Side-chain changes in an antibody Fv modelled against a Bacteroidales UPF0102 protein

The target was SAMN05660349_03009, a UPF0102 protein from Bacteroidales. Its site took in strands, neighbouring loops and parts of helices, with a mix of charged and hydrophobic side chains. All structures and binding effects here were computed, and none was measured in an experiment.

Target sequence: MITFVQIIHMATHNITGKEGEAFARQYLEDKGYRILHCNWRYRHKELDIVASDGKELVVVEVKTRSDNYLVSPLESVDAAKIKCIVSAADVYARKFNVDLSIRFDIIAVVKCADGYRAEHIEDAFYAPLRK

Starting Fv: VH: QVQLKESGPGLVAPSQSLSITCTVSGLSITDNFFNWVRQPPGKGLEWLGMISPEGGTKYNSTLKSRLSISKDNSKSQIFLKMNSLQTIDDARYYCVRENSGIIALDYWGQGTLVTVSA VL: QAVVTQESALTTSPGETVTLTCRSSTGAVADKFIANWVQEKPDHLFTGLIGAAGRRVPGVPARFSGSLIGDKAALTITGAQTEDEAIYFCALLYNNRWVFGGGTKLTVL

In silico complex, binder last:
């Protein structure tokens, strides 16, 4: 069983944020998610991917890693970033009159010798986590 | 006050192309998903394809080679093009807004009837 | 490609509760399908009723509700009215593409 730390050590290339987001989008589509918005920007708020699995609105933060990093996706999401994502999701929900429960996920993407690899962490954080 | 209005040719000769324009008022098309749906006479609904806010498209897999969807945000218009029409393509063609807040096919145009005949 | 199956016709009476169902040939609707319900009234008048997670489109009367029952999507009309006589289509979002059912003709006598 290959852990995420072992996957990061297998990474062979730098990957741009744009490449990581493109892979994450395709990954979610392959799992049956409806992609609603990508790279959504409004009034200084940014969301990487907004999608739905039919039950929830899913806000996805995409992390890209190169072989220069040894930090897991969970360790790289700090309280300040969570506040930004939650604030942006609140603005999104008001603008689009969202009447679905909102879930926050992380997808970490690395490029390895044999292609892209991803770890998808569902329910990675919640709105009240900053307490 | 949200209105979607389809405008098409009415009559199309076999093997020719169909172009339909959906003109939208009462909302901006820039941030919205739009779908094309058709209904053959006396039959059910068939989804043709969609266009996303950023201009990405998805198509009905059996019709994909014959379909093209595009839009012009400045004109509030969504376009459907279908090639190589045959009599099986007789239908009323609808422009449909997809509400991203609840993922609903909520606003429908009145549709435009297309008949393929010699 | 999934086949979406609905009852072809149902009859009810004013004030009664009626439930329409929607099934996918590829598996339970709850397993990553987004279900919609759409009403067709005479002269090709289409309106959306129910979006994802059973959410009612704003302006749709409260007697319309969407749910999942077993492996199917369901539209329930609680206290049917004569103006509810219409054709009701299920639409399932699967693999980022919509598929419509054949429609259920509801008669209210």

Numbering runs sequentially along each chain rather than following an antibody scheme. Each design was made from the best one so far, called the parent.

Light-chain Lys32Val, in CDR-L1, had a lower estimated affinity than the parent. The lysine had no steady target contact, yet with valine the complex could not be placed with confidence. No lost contact explained this, and the change was dropped.

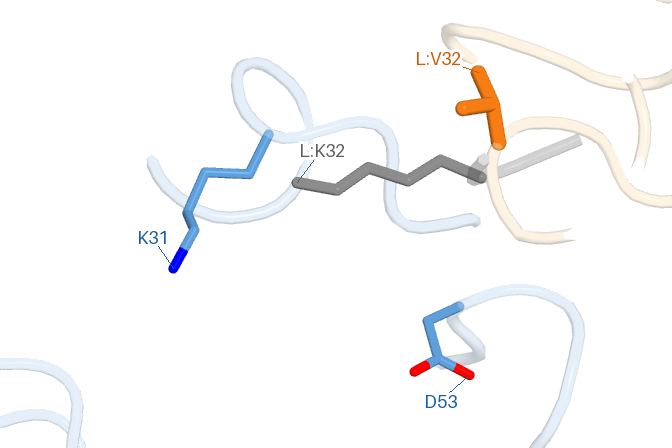
Light-chain Lys32Val laid onto the parent's pose near target Lys31 and Asp53, with the old side chain gray, the new one orange and target residues blue. These views use one predicted model apiece and draw its polar contacts as dashes; the text goes by what most predictions agree on, which may be fewer bonds.

With light-chain Asp31Tyr, predicted engagement of the target intensified. Neither residue held a steady contact from this CDR-L1 position, so the benefit of trading a negative charge for an aromatic ring had no visible cause. This design became the parent.

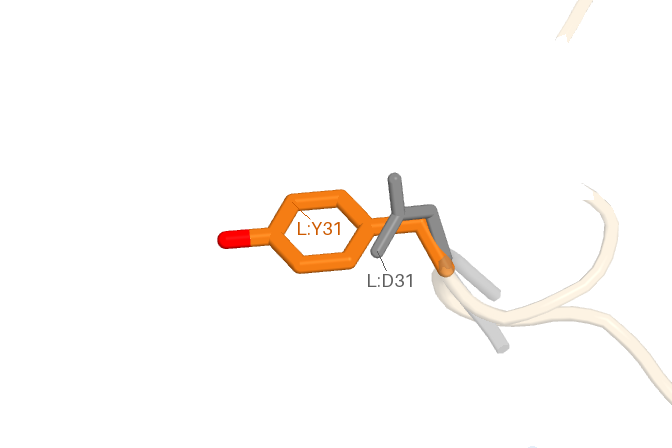
Light-chain Asp31Tyr, with no target residue close enough to draw.

Heavy-chain Gly101Tyr + light-chain Phe33Arg + light-chain Ala53Gln seemed in the model to strongly disfavor complex formation. Gly101, in CDR-H3, had made a backbone-to-backbone hydrogen bond with target Asp99. Phe33 had grazed target Gly54, and Ala53 had brushed target Gly54, Lys55 and Leu100. The variant had no reliable pose and was discarded, with no way to blame any one change.

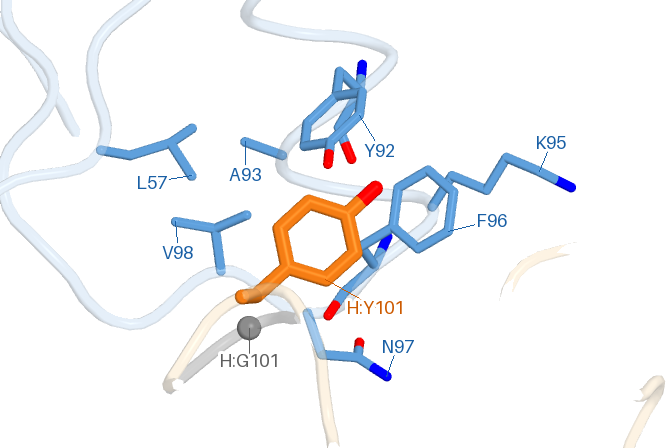
Heavy-chain Gly101Tyr laid onto the parent's pose, near target Tyr92, Phe96 and Val98.

Light-chain Arg55Asn had a far lower estimated affinity than the parent. From CDR-L2, the arginine had hydrogen-bonded to the backbone of target Asp99, and without it no convincing pose emerged. Asparagine is shorter and uncharged, so it probably could not stand in at this acidic spot. Arg55 stayed.

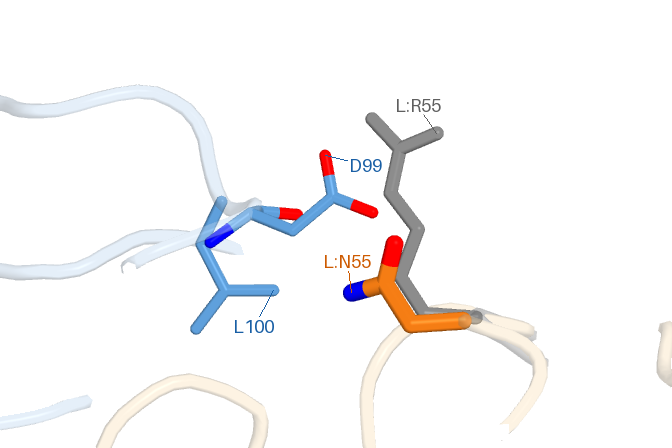
Light-chain Arg55Asn laid onto the parent's pose, beside target Asp99 and Leu100.

Predicted engagement waned sharply with heavy-chain Glu98Gly + heavy-chain Ile102Thr + light-chain Phe33Trp. In CDR-H3, Glu98 had formed a salt bridge with target Arg34, and Ile102 had rested against target Asp99. Phe33 had only skimmed target Gly54. Losing the charge pair was a plausible reason for the uncertain pose that followed, but the changes were not separated, and none was kept.

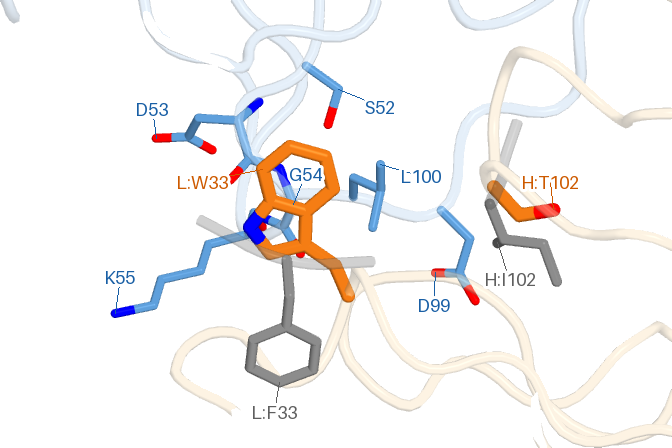
Light-chain Phe33Trp and heavy-chain Ile102Thr laid onto the parent's pose, near target Gly54, Lys55 and Asp99.

Relative to the parent, heavy-chain Gly101Leu was predicted to strongly disfavor complex formation. The glycine's backbone bond to target Asp99 gave way to a complex with no dependable pose. As this change came alone, it suggested that such a close backbone approach left little room for a bulky side chain. The glycine was retained.

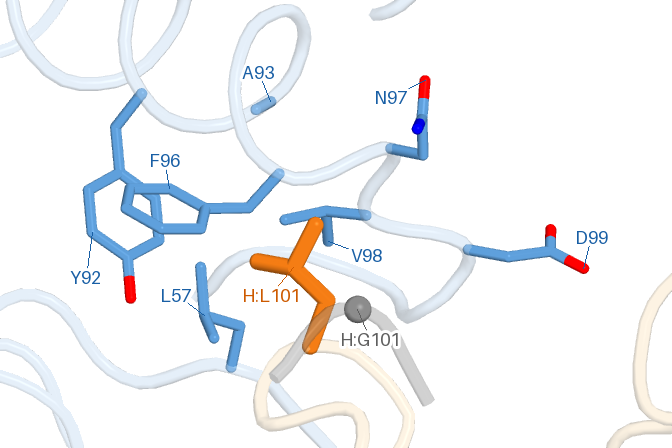
Heavy-chain Gly101Leu laid onto the parent's pose, near target Tyr92, Phe96, Val98 and Asp99.

Light-chain Phe33Asp had a far higher estimated affinity than the parent. The phenylalanine had made only glancing contact with target Gly54, and the aspartate made no steady contact. Nearby, though, light-chain Tyr31 now lay against target Lys55, and the backbone of light-chain Asn96 hydrogen-bonded to target Arg34. Replacing the ring with a small polar group may have let the light-chain loops settle better. This became the parent.

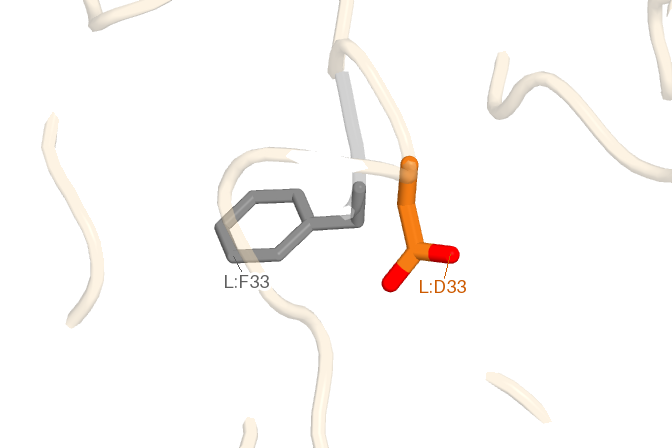
Light-chain Phe33Asp, with no target residue near enough to show.

Predicted engagement persisted essentially unchanged with heavy-chain Pro53Val. Both residues leaned on target His37 from CDR-H2, so one small nonpolar side chain apparently served as well as the other. The parent was kept.

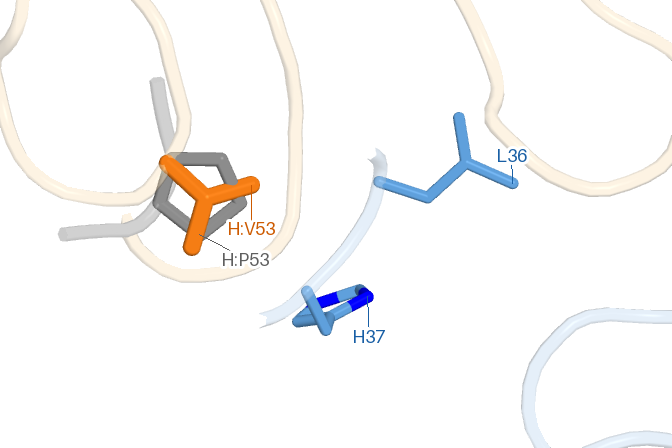
Heavy-chain Pro53Val beside target Leu36 and His37.

Heavy-chain Pro53Met + heavy-chain Gly101Ile + light-chain Ala53Arg seemed, by prediction, to strongly disfavor complex formation. The pose shifted. Met53 met target Leu36 instead of His37, while Ile101 gave up the bond to target Asp99 for a backbone bond to target Ser52 and packing with target Leu100. Arg53 reached the backbone of target Asp53 and lay along target Lys55, where alanine had made only light contact.

Despite these and other new contacts, heavy-chain Asp31 lost its bond to target His37 and its salt bridge with target Lys95, and heavy-chain Phe33 left target Leu36. The result fitted crowding at heavy-chain position 101 without proving it, and the design was dropped.

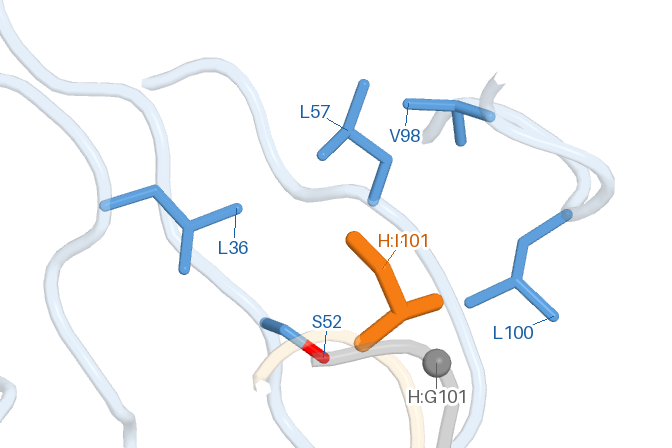
Heavy-chain Gly101Ile, with the old binder laid onto the new pose, near target Ser52, Val98 and Leu100.

Heavy-chain Ser100Asp + light-chain Lys32Gln + light-chain Arg55Tyr had a far lower estimated affinity than the parent. Ser100 had sat against target Phe96, Lys32 had brushed target Asp53 and Gly54, and Arg55 had held target Asp99 by a hydrogen bond and a salt bridge. No trustworthy pose remained. Losing the arginine had been costly before, though a charge beside the target's aromatic ring could also have hurt. None was carried forward.

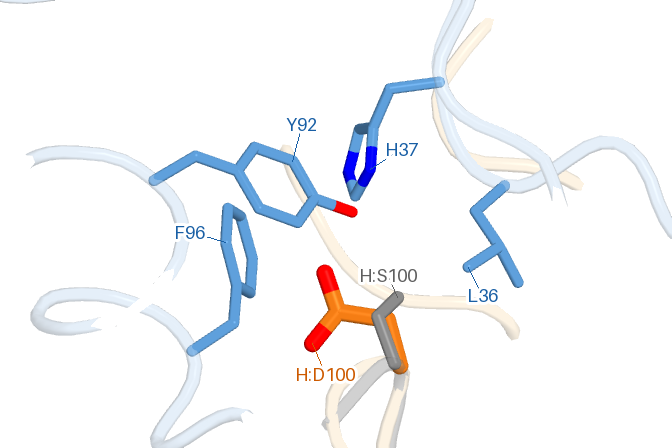
Heavy-chain Ser100Asp laid onto the parent's pose, near target Leu36, His37, Tyr92 and Phe96.

Modelled engagement waned with light-chain Ile34Met. The isoleucine in CDR-L1 had packed against target Gly54, and methionine reached target Asp53 as well. Light-chain Lys32 and Ala52 also gained contacts with that loop, but heavy-chain Ser100 came off target Phe96. The longer side chain may have helped one edge of the interface at the other's expense, and it was not kept.

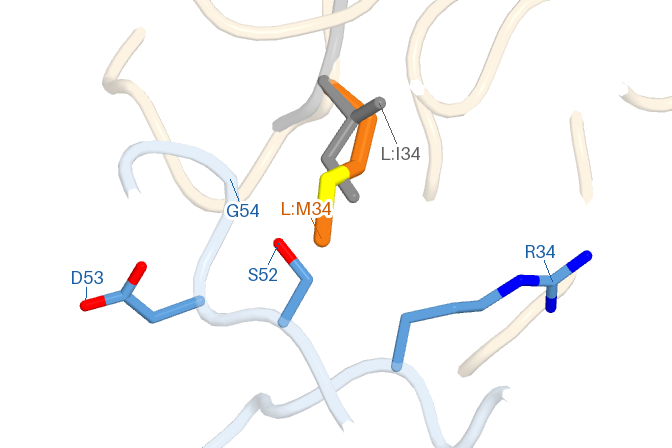
Light-chain Ile34Met near target Arg34, Asp53 and Gly54.

Relative to the parent, light-chain Ile34Val was predicted to disfavor complex formation. The shorter valine scarcely reached target Gly54, and heavy-chain Ser100 again lost target Phe96. Taken with methionine, this suggested that isoleucine's size and shape seated both chains best, and it stayed.

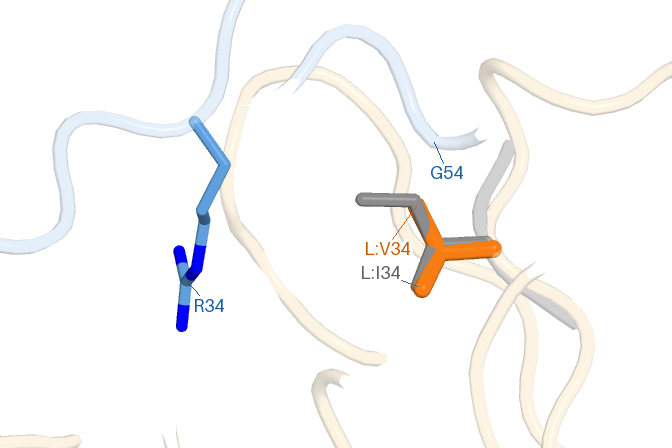
Light-chain Ile34Val near target Arg34 and Gly54.

Heavy-chain Ile29Val + Pro53Val + Ser100Leu had a higher estimated affinity than the parent. Position 29, in CDR-H1, had no steady contact either way, Val53 stayed on target His37, and Leu100 took over from serine against target Phe96. Light-chain Asn96 gained a hydrogen bond to the backbone of target Tyr33, while heavy-chain Asp31 lost its bond to target His37.

Leucine offers an aromatic ring more nonpolar surface than serine does, and Pro53Val alone had been neutral. Still, neither of the other changes was isolated, so the credit belonged to the set, which became the parent.

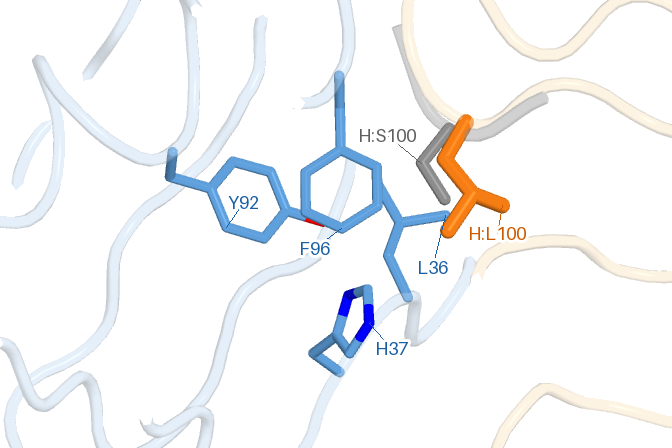
Heavy-chain Ser100Leu near target Leu36, His37, Tyr92 and Phe96.

Computed engagement remained about level with heavy-chain Lys58Tyr. In CDR-H2, a salt bridge with target Glu29 became a hydrogen bond, and light-chain Asn96 lost its bond to target Tyr33. A neutral donor apparently sufficed here, but the parent was retained.

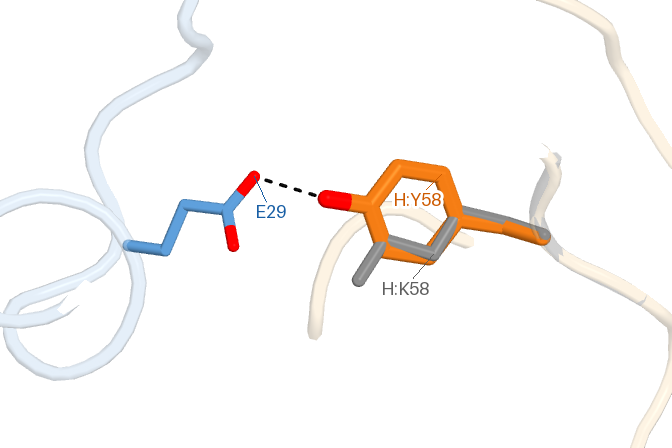
Heavy-chain Lys58Tyr beside target Glu29.

Heavy-chain Ile102Val was predicted to leave complex formation largely unaffected. Valine rested against target Asp99 as isoleucine had, so the extra carbon seemed to matter little. The parent stayed.

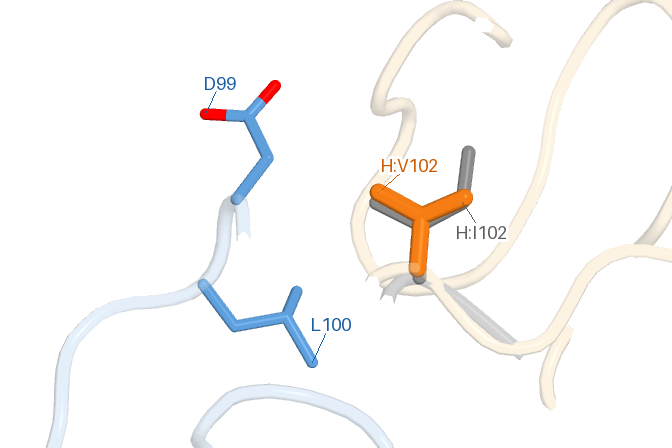
Heavy-chain Ile102Val beside target Asp99 and Leu100.

Heavy-chain Phe33Tyr had a lower estimated affinity than the parent. From CDR-H1, phenylalanine had packed against target Arg34 and Leu36. Tyrosine kept Arg34 and hydrogen-bonded to the backbone of target Ile35, but lost Leu36. The polar bond probably did not repay the hydrophobic packing, and the change was dropped.

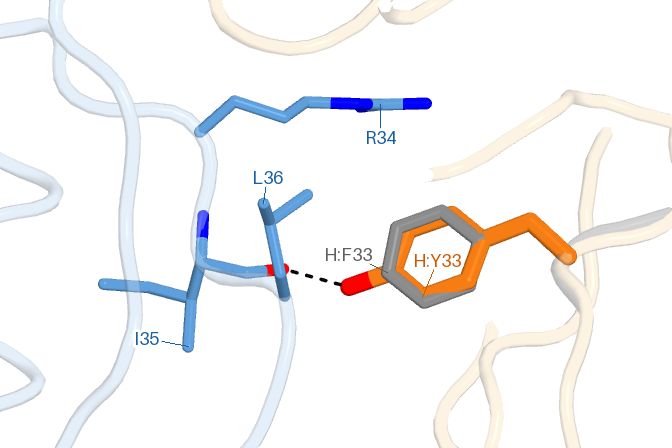
Heavy-chain Phe33Tyr near target Arg34, Ile35 and Leu36.

The best design overall carried heavy-chain Ile29Val + Pro53Val + Ser100Leu and light-chain Asp31Tyr + Phe33Asp. Its interface was confidently modelled, and its predicted binding was far better than that of the starting Fv.

Final Fv: VH: QVQLKESGPGLVAPSQSLSITCTVSGLSVTDNFFNWVRQPPGKGLEWLGMISVEGGTKYNSTLKSRLSISKDNSKSQIFLKMNSLQTIDDARYYCVRENLGIIALDYWGQGTLVTVSA VL: QAVVTQESALTTSPGETVTLTCRSSTGAVAYKDIANWVQEKPDHLFTGLIGAAGRRVPGVPARFSGSLIGDKAALTITGAQTEDEAIYFCALLYNNRWVFGGGTKLTVL

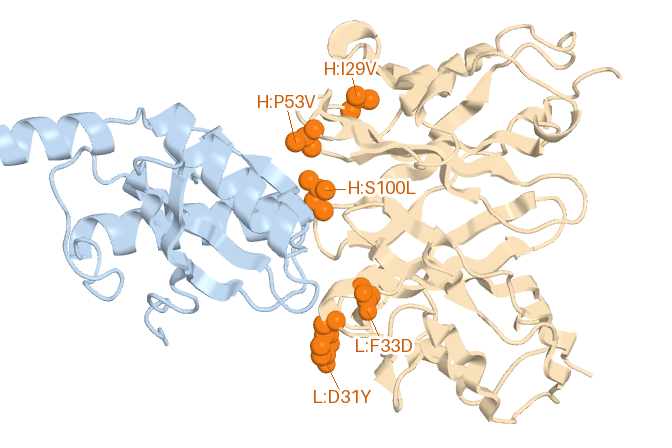
The whole final complex, with the target pale blue, the Fv pale orange and side chains that differ from the start as orange spheres.

For this target, the predictions favored nonpolar packing flanked by polar contacts. Heavy-chain Phe33 and Ile103 covered target Leu36 and Arg34, with heavy-chain Glu98 and light-chain Leu93 and Asn96 also engaging that arginine. Heavy-chain Leu100 and Asp31 met target Phe96, and Asp31 paired with target Lys95. Target Asp99 was best served by glycine at heavy-chain 101 and arginine at light-chain 55. Near target Gly54 and Lys55, the light chain did best with tyrosine at 31, aspartate at 33 and isoleucine at 34.

The models tolerated proline or valine at heavy-chain 53, lysine or tyrosine at 58, and isoleucine or valine at 102. They argued against bulk at heavy-chain 101, a hydroxyl on heavy-chain Phe33, replacing light-chain Arg55 or Lys32, and resizing light-chain Ile34. New contacts tended not to pay when they cost packing on target Leu36 or Phe96.